# Changing a nanobody's interface with an ACAD9/ACADV-like domain

The target was an ACAD9/ACADV-like C-terminal domain-containing protein from a Verrucomicrobiota bacterium, possibly a single domain of it: MPVQGDQLRGHARQLGHLIRRFNFAVNRALITYREPILDMQLVQERIANAAMDLFASTCVLSRLDGEIQFARRNGDAAAPDHSAANLFLRQSFRRIRGFLAGLTNNDDKSVLATADSCLVEPHS

The starting binder was a nanobody (VHH) of 113 residues: DVQLQASGGGSVQAGGSLRLSCVASQNLLLFVLVGWYRQVPGSQRERVALIFFTNIFYAGSVEGRFTISRDNAKNSIYLQMNNLKPEDSAVYYCRAGGRRTYWGQGTQVTVSS

The two are predicted to dock like this:
């Protein structure tokens, strides 16, 4: 099983890759959609969700790093159980990959058309 | 929740200038889209100037006269309006959007001929 330092380095590498992929994917979406992107709320939502998960993952990773360093300075005992942080990071990275993949490859037209037909009120 | 406070409106003669400000209650870096819209009573709200990340979009009627900017340290969005015309008279609303869209309360701009 990997030691806690190896898990930390693995998370840091994936986070760095996802930050670069985020920047690339957002720029690609701008080139693809141009000005109409200003009205594409579902695309904007995916970008916002990815950005929020990137931010939260940075905070979680920073806390994990601090906890590992504190444990090393004060004894070699295993740090407190980090399973929740590791799970969050795995799930967060999976969500980010999904959001970024969906910026230009999605079913938004069909989703919006279906929702409109379900939400249309009788009109007089 | 997110609050947007717009200010800087007022009355000015044609050819004059005004600077609008909008202060967000949360970090502007959390928003995909920020900018300014305007509305004349009885009409739909129209886009004036928007920032989408580092890309800026202007309505054709204001391009060259208006300049949008943001100051992330102050959580503020600005609209510098030069060479104002009577047709620029409207209530100006700031907008911030991402997962949800938030609107400021608006600030009145009145340009007299």
């Amino acid at each position: 099983m990997p030691v806690q330092g190896d898990q930390l380095r693995g998370h840091a590498r994936q986070l760095g890759h996802l930050i670069r992929r985020f920047n690339f994917a957002v720029n690609r979406a701008l080139i693809t959609y141009r000005e109409p992107i200003l009205d594409m709320q579902l695309v904007q939502e995916r970008i916002a969700n990815a950005a929020m998960d990137l931010f939260a993952s940075t905070c979680v990773l920073s806390r994990l790093d601090g906890e590992i360093q504190f444990a090393r300075r004060n004894g070699d005992a295993a740090a407190p159980d980090h399973s929740a942080a590791n799970l969050f990071l795995r799930q967060s990275f999976r969500r980010i990959r999904g959001f970024l993949a969906g910026l230009t490859n999605n079913d938004d037209k069909s989703v919006l058309a279906t929702a409109d037909s379900c939400l249309v009120e009788p009109h007089s | 929740d997110v609050q947007l406070q717009a200010s800087g409106g007022g009355s000015v003669q044609a050819g004059g200038s005004l600077r609008l400000s909008c202060v967000a209650s949360q970090n502007l870096l959390l928003f995909v889209l920020v900018g300014w819209y305007r509305q004349v009573p009885g009409s739909q709200r129209e886009r004036v100037a928007l920032i989408f990340f580092t890309n800026i979009f202007y309505a054709g009627s204001v391009e060259g006269r208006f300049t949008i900017s943001r100051d992330n340290a102050k959580n503020s969005i600005y609209l510098q309006m030069n060479n104002l015309k009577p047709e620029d008279s409207a209530v100006y609303y700031c907008r911030a959007g991402g997962r949800r869209t938030y609107w400021g309360q608006g600030t009145q701009v009145t340009v007299s001929s």

Residues are numbered sequentially along each chain, not by an antibody scheme. All structures, and all judgments of whether a change helped, harmed or preserved binding, came from computation rather than measurement.

The site lay on target helices and mixed hydrophobic side chains, such as Leu30, Ile37, Leu38 and Ile47, with polar ones, such as Glu35, Asp39, Gln44 and Asn49. The binder met it with Val32 and Leu33 of CDR1, Leu50, Phe52, Phe53 and Phe57 of CDR2, and Arg99 of CDR3. Its framework residue Arg47 formed salt bridges with target Glu35 and Asp39.

Each design was built on, and compared with, the parent sequence, meaning the best one found up to that point. Changes always refer to binder positions.

## F52Y + F57T

In CDR2, Phe52 packed against target Leu30, Ile37, Leu38, Gln44 and Ile47, while Phe57 lay against target Glu35 and Leu38. The F52Y + F57T substitutions were predicted to reduce affinity for the target greatly, and the parent was kept. No reliable pose emerged. Adding a hydroxyl in a hydrophobic patch and removing the second ring could each have contributed.

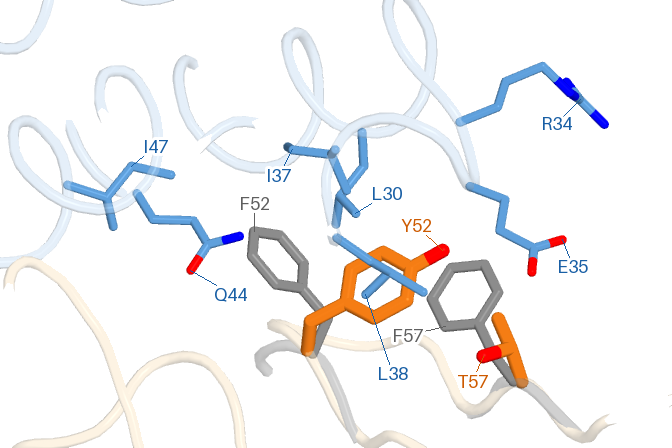
F52Y + F57T laid onto the parent's pose near target Leu30, Glu35, Ile37 and Leu38, with old side chains gray, new ones orange and target residues blue. Here and below, any dashes link polar atoms that lie close in one sampled model; the text goes by what most predictions agree on, which may be fewer bonds.

## L33I + G98A

Leu33 in CDR1 packed on target Leu38, and Gly98 in CDR3 grazed target Gln41, Gln44, Glu45 and Ala48. Following L33I + G98A, the complex showed impaired predicted binding, so neither change was retained. Ile33 kept Leu38 and added Gln44, while Ala98 no longer reached Glu45. These small shifts did not clearly explain the loss.

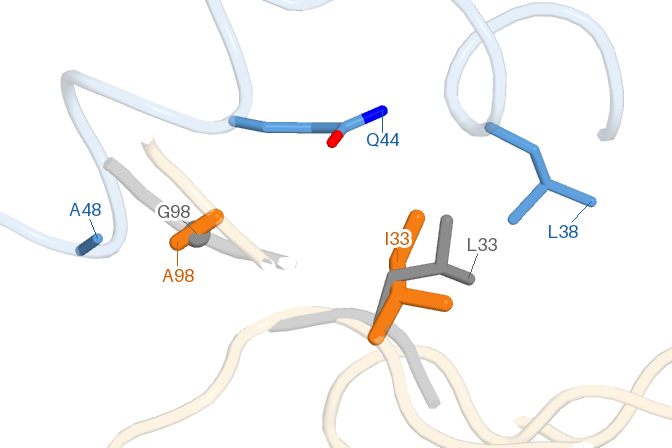
L33I + G98A with target Leu38, Gln44 and Ala48.

## L50M + G97S

Leu50 in CDR2 rested on target Leu38, whereas Gly97 in CDR3 had no stable contact. The predicted affinity class for L50M + G97S was improved, and this design became the parent. Met50 still packed on Leu38, and Ser97 lightly touched target Gln44. Flexible methionine may have fitted the leucine better, or serine may have steadied the loop, but their effects were not separated.

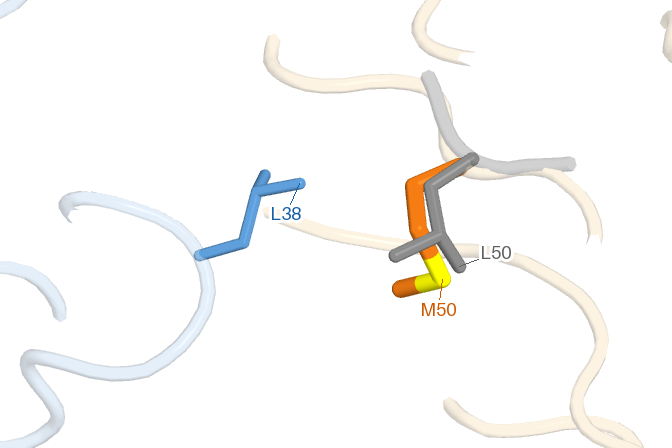
L50M beside target Leu38.

## F52M + F53L + F57L

In the new parent, Phe52 contacted target Leu30, Ile37 and Ile47; Phe53 contacted Phe22, Val26 and Ile47; and Phe57 contacted Leu30, Glu35 and Leu38. The F52M + F53L + F57L variant showed much poorer predicted binding and was discarded. On the target, Met52 retained only Ile37, Leu53 lost Ile47, and Leu57 retained only Leu38. Hydrophobicity alone was apparently insufficient when all three rings gave way to smaller side chains.

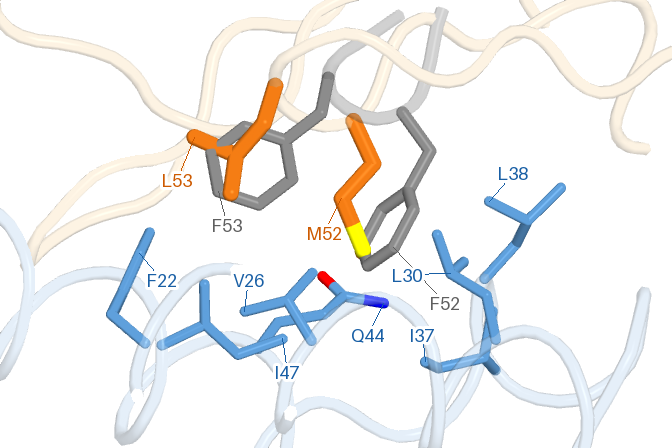
F52M and F53L with target Phe22, Val26, Leu30, Ile37 and Ile47.

## F57T + G98R

Phe57 covered target Leu30, Glu35 and Leu38, and Gly98 lay close to target Gln44, Glu45 and Ala48. The F57T + G98R substitutions sharply reduced predicted affinity, leaving the parent in place. The complex could not be modelled with confidence. Threonine offers little packing surface, and arginine may have been too large for the space beside the target helix.

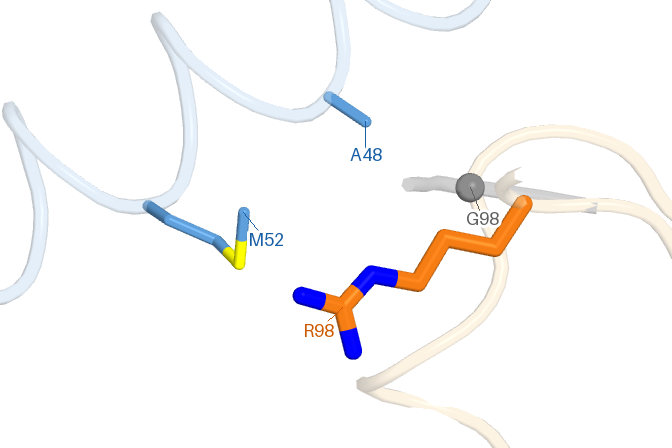
G98R with target Ala48 and Met52.

## G98N

This design changed only Gly98, with its glancing contacts to target Gln44, Glu45 and Ala48. Following G98N, modelled binding was impaired, and glycine was kept. Asn98 brushed only Ala48. Elsewhere, binder Val32 lost target Gln44, and binder Arg95 lost a hydrogen bond to the backbone of target Leu38. Losses away from the changed position suggested that adding a side chain here disturbed how the binder sat.

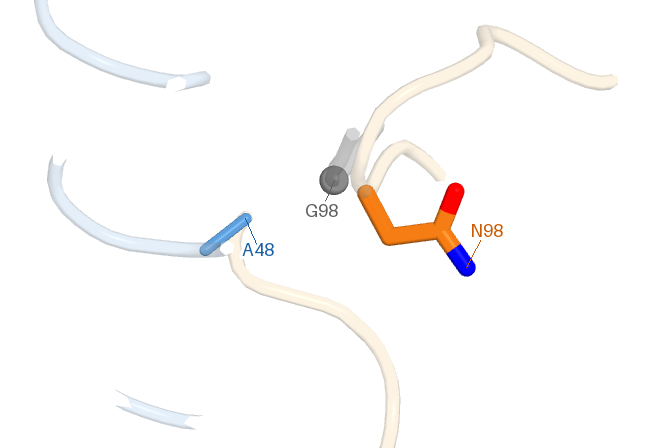
G98N beside target Ala48.

## L33M + F57R + G98R

Leu33 and Phe57 both packed on target Leu38, with Phe57 also reaching Leu30 and Glu35, while Gly98 skirted target Gln44, Glu45 and Ala48. Predicted affinity for L33M + F57R + G98R was severely compromised, and the changes were dropped. No dependable pose was found. The arginines might in principle have paired with the nearby glutamates, but any such attraction apparently could not offset lost packing or crowding.

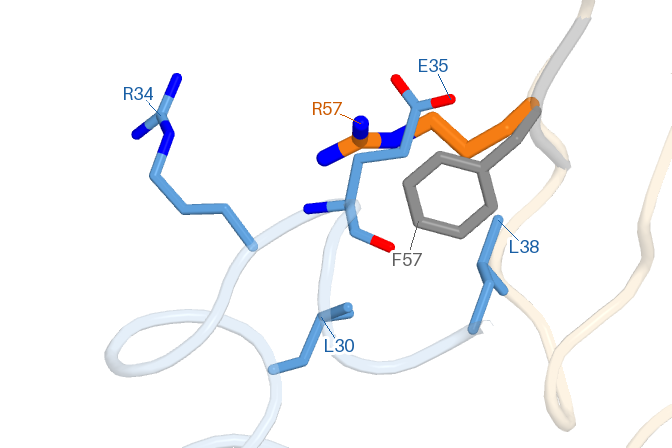
F57R laid onto the parent's pose, with target Leu30, Arg34, Glu35 and Leu38.

## N55Y + F57Y

Asn55 in CDR2 touched target Leu30, next to the contacts of Phe57 with target Leu30, Glu35 and Leu38. The N55Y + F57Y variant showed essentially unchanged predicted binding, so the parent stood. Tyr55 spread over Leu30, Glu35 and Leu38, while Tyr57 kept Glu35 and Leu38. The two rings may simply have shared a surface that was already covered.

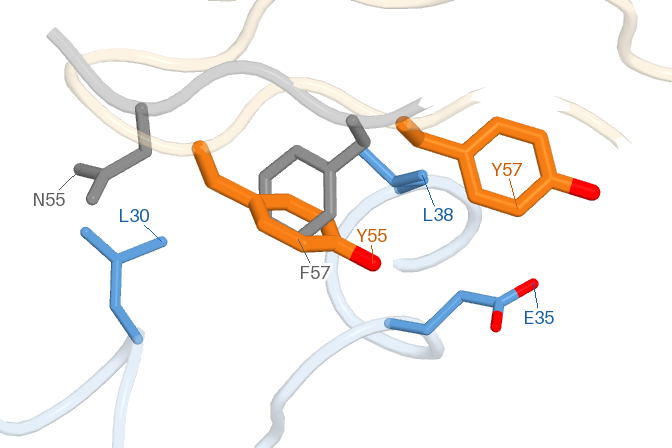
N55Y + F57Y with target Leu30, Glu35 and Leu38.

## F53E + S97L + T101N

Phe53 packed on target Phe22, Val26 and Ile47. In CDR3, Ser97 and Thr101 made slight contact with target Gln44 and Gln41, respectively. The F53E + S97L + T101N substitutions were computed to lower affinity greatly and were not adopted.

Glu53 lost Ile47, Leu97 packed on Gln44, and Asn101 still only grazed Gln41. Binder Leu33 shifted from target Leu38 to Gln44, binder Leu30 gained target Phe55, and the Val32 and Arg95 contacts lost with G98N disappeared again. A charge against hydrophobic residues was a plausible cost, although the bulkier Leu97 could also have displaced the binder.

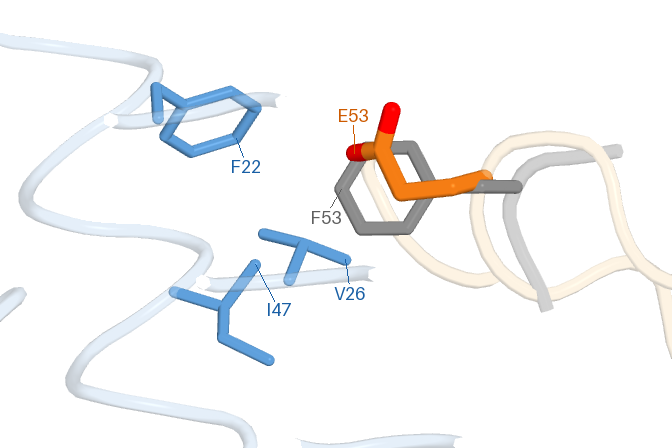
F53E with target Phe22, Val26 and Ile47.

## L33V + F52R

Leu33 lay on target Leu38, and Phe52 on target Leu30, Ile37 and Ile47. Following L33V + F52R, predicted binding was badly impaired, and the parent was retained. The model gave no trustworthy pose. Arginine probably suited this hydrophobic patch poorly, and the shorter valine may have weakened packing on Leu38.

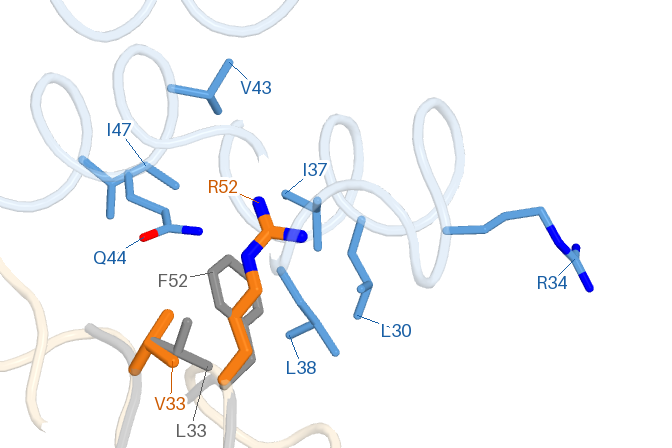
L33V + F52R laid onto the parent's pose, with target Leu30, Ile37, Leu38 and Ile47.

## T101H

Thr101 in CDR3 made only marginal contact with target Gln41. The predicted affinity class for T101H was improved, and the variant became the parent. His101 packed on target Gln41 and Glu45 and formed a hydrogen bond with Glu45. Its longer reach and polar ring likely suited this polar surface, outweighing the loss of hydrogen bonds from binder Arg95 to target Gln44 and the Leu38 backbone.

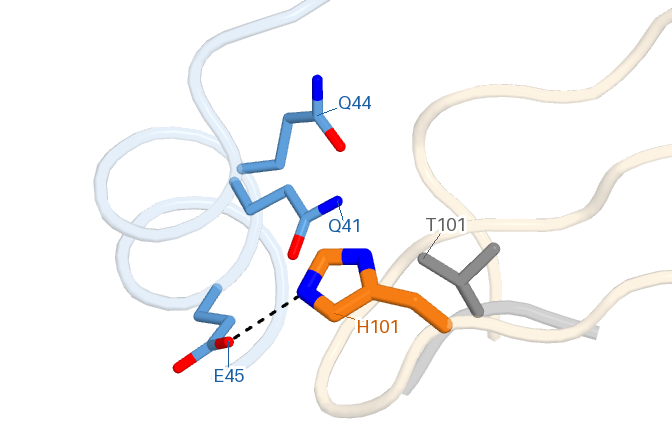
T101H with target Gln41, Gln44 and Glu45.

## F52Y + F57K

Phe52 now packed on target Leu30, Ile37, Leu38 and Ile47, and Phe57 on target Glu35 and Leu38. The F52Y + F57K variant showed poorer predicted binding and was set aside. Tyr52 lost both isoleucines, while Lys57 lost Leu38 and scarcely reached Glu35. Binder Phe53 gained target Leu30, but this apparently did not make up for the lost hydrophobic packing.

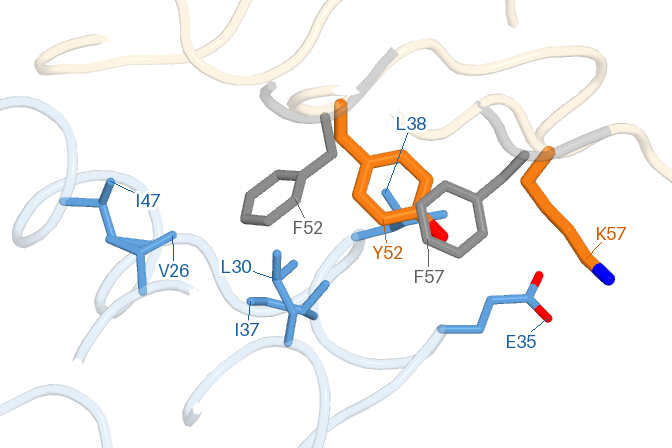
F52Y + F57K with target Leu30, Glu35, Ile37, Leu38 and Ile47.

## G98N with His101 present

Gly98 still lay lightly against target Gln44, Glu45 and Ala48. In this parent, the G98N substitution greatly reduced predicted affinity, and glycine again stayed. Asn98 grazed only Ala48, binder Arg99 lost its packing on that residue, and binder His101 lost its hydrogen bond to Glu45. The penalty may have been larger this time because disturbing CDR3 also undid the newly gained bond.

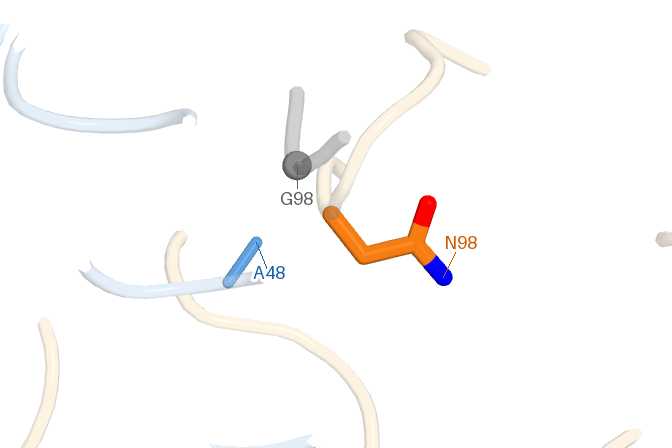
G98N in the His101 parent, beside target Ala48.

## V32I + F57R

Val32 in CDR1 packed on target Gln44, Ile47 and Ala48, and Phe57 on target Glu35 and Leu38. Following V32I + F57R, computed binding was strongly impaired, so the parent was unchanged. Ile32 kept the valine's partners, whereas Arg57 lost Leu38 and only brushed Glu35. This pointed toward position 57, although crowding by the larger isoleucine could not be excluded.

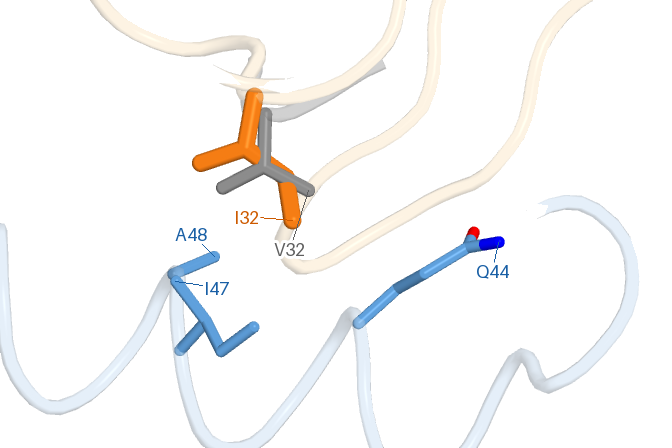
V32I with target Gln44, Ile47 and Ala48.

## F52G + F57L

Between them, Phe52 and Phe57 covered target Leu30, Glu35, Ile37, Leu38 and Ile47. Predicted affinity for F52G + F57L was heavily compromised, and neither change was kept. No convincing pose remained. Removing one side chain entirely and shrinking the other probably stripped away much of the central packing surface.

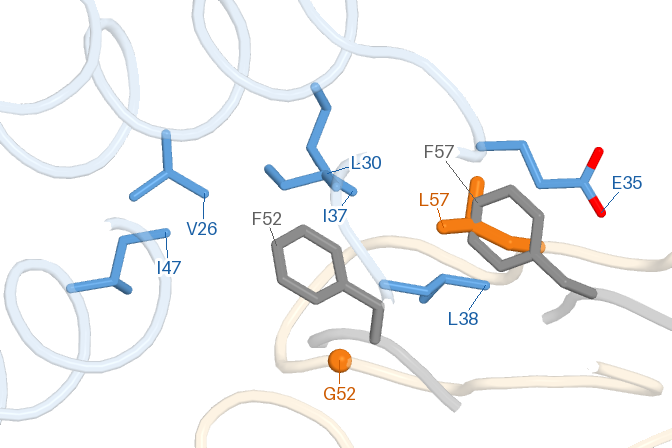
F52G + F57L laid out with target Leu30, Glu35, Ile37, Leu38 and Ile47.

## F53L + T54S + F57Y

In CDR2, Phe53 packed on target Phe22, Val26 and Ile47, Thr54 had no lasting contact, and Phe57 packed on target Glu35 and Leu38. The F53L + T54S + F57Y variant showed better predicted binding and became the parent.

Tyr57 kept both partners, Ser54 made no steady contact, and Leu53 only grazed Val26. Binder Phe52 also lost target Ile47, so the contacts did not explain the gain. The result did show that the ring at 53 was dispensable here, suggesting that the earlier loss with F52M + F53L + F57L owed more to positions 52 and 57.

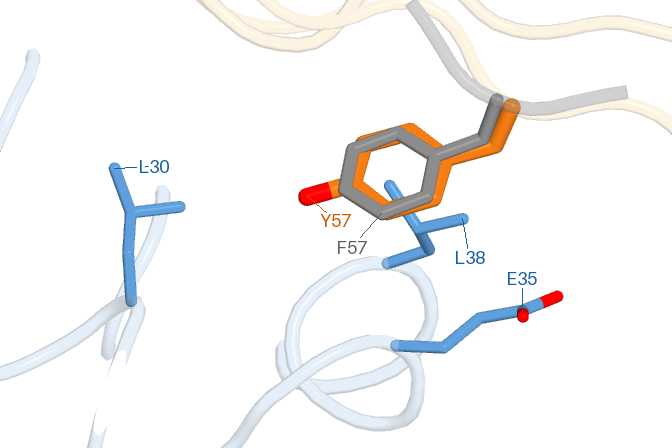
F57Y with target Leu30, Glu35 and Leu38.

## V32L + H101T

Val32 contacted target Gln44, Ile47 and Ala48, while His101 packed on target Gln41 and Glu45 and hydrogen-bonded to the latter. The V32L + H101T substitutions reduced predicted affinity and were not retained. Leu32 lost Gln44, Thr101 merely touched Gln41, and binder Arg99 lost packing on target Asn49. Binder Arg95 regained its hydrogen bonds and Phe52 reached target Gln44, apparently without compensating. The result agreed with the earlier benefit of histidine, though V32L may have shared the cost.

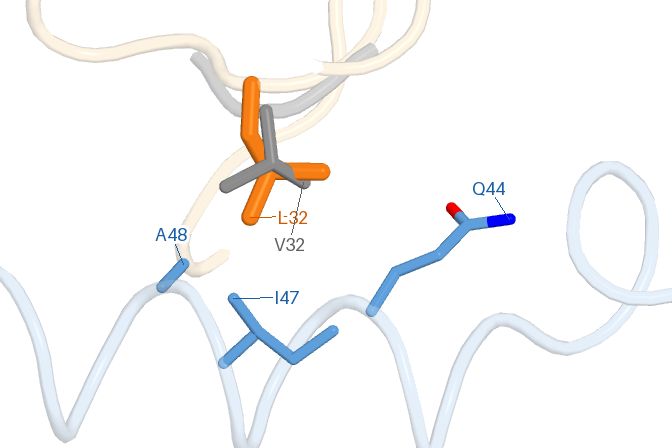
V32L with target Gln44, Ile47 and Ala48.

## The resulting design

The best design overall carried L50M + F53L + T54S + F57Y + G97S + T101H. Its predicted binding was far better than that of the starting nanobody, and its interface was modelled with confidence.

Its sequence was: DVQLQASGGGSVQAGGSLRLSCVASQNLLLFVLVGWYRQVPGSQRERVAMIFLSNIYYAGSVEGRFTISRDNAKNSIYLQMNNLKPEDSAVYYCRASGRRHYWGQGTQVTVSS

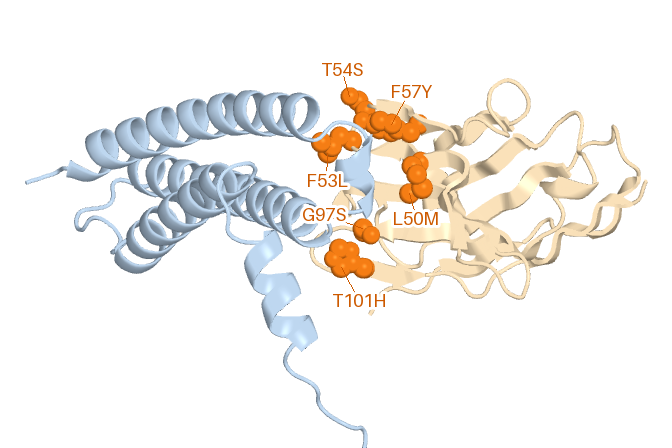
The final complex, with the target pale blue, the binder pale orange and side chains that differ from the start shown as orange spheres.

## What the predictions favored

The predictions favored hydrophobic packing around target Leu30, Ile37 and Leu38, supplied by binder Phe52, Met50 and an aromatic ring, phenylalanine or tyrosine, at 57. Every design that replaced Phe52 or removed the ring at 57 fared worse, although neither position was changed alone. Position 53 accepted the smaller leucine.

Binder Val32 covered target Gln44, Ile47 and Ala48, and designs that enlarged it or replaced Leu33 lost ground, always alongside other changes. Binder Leu30 packed on target Met52.

Polar partners surrounded this core. Binder Arg47 paired with target Glu35 and Asp39, and binder Arg99 hydrogen-bonded to Asn49 while packing on Ala48 and Met52; neither was varied. Histidine at 101, reaching target Gln41 and Glu45, was the one gain traced to a single change. CDR3 did best with a small serine at 97 and glycine at 98.

The changes to avoid, on these predictions, were charged residues at 52, 53 or 57, loss of the rings at 52 and 57, and an added side chain at 98.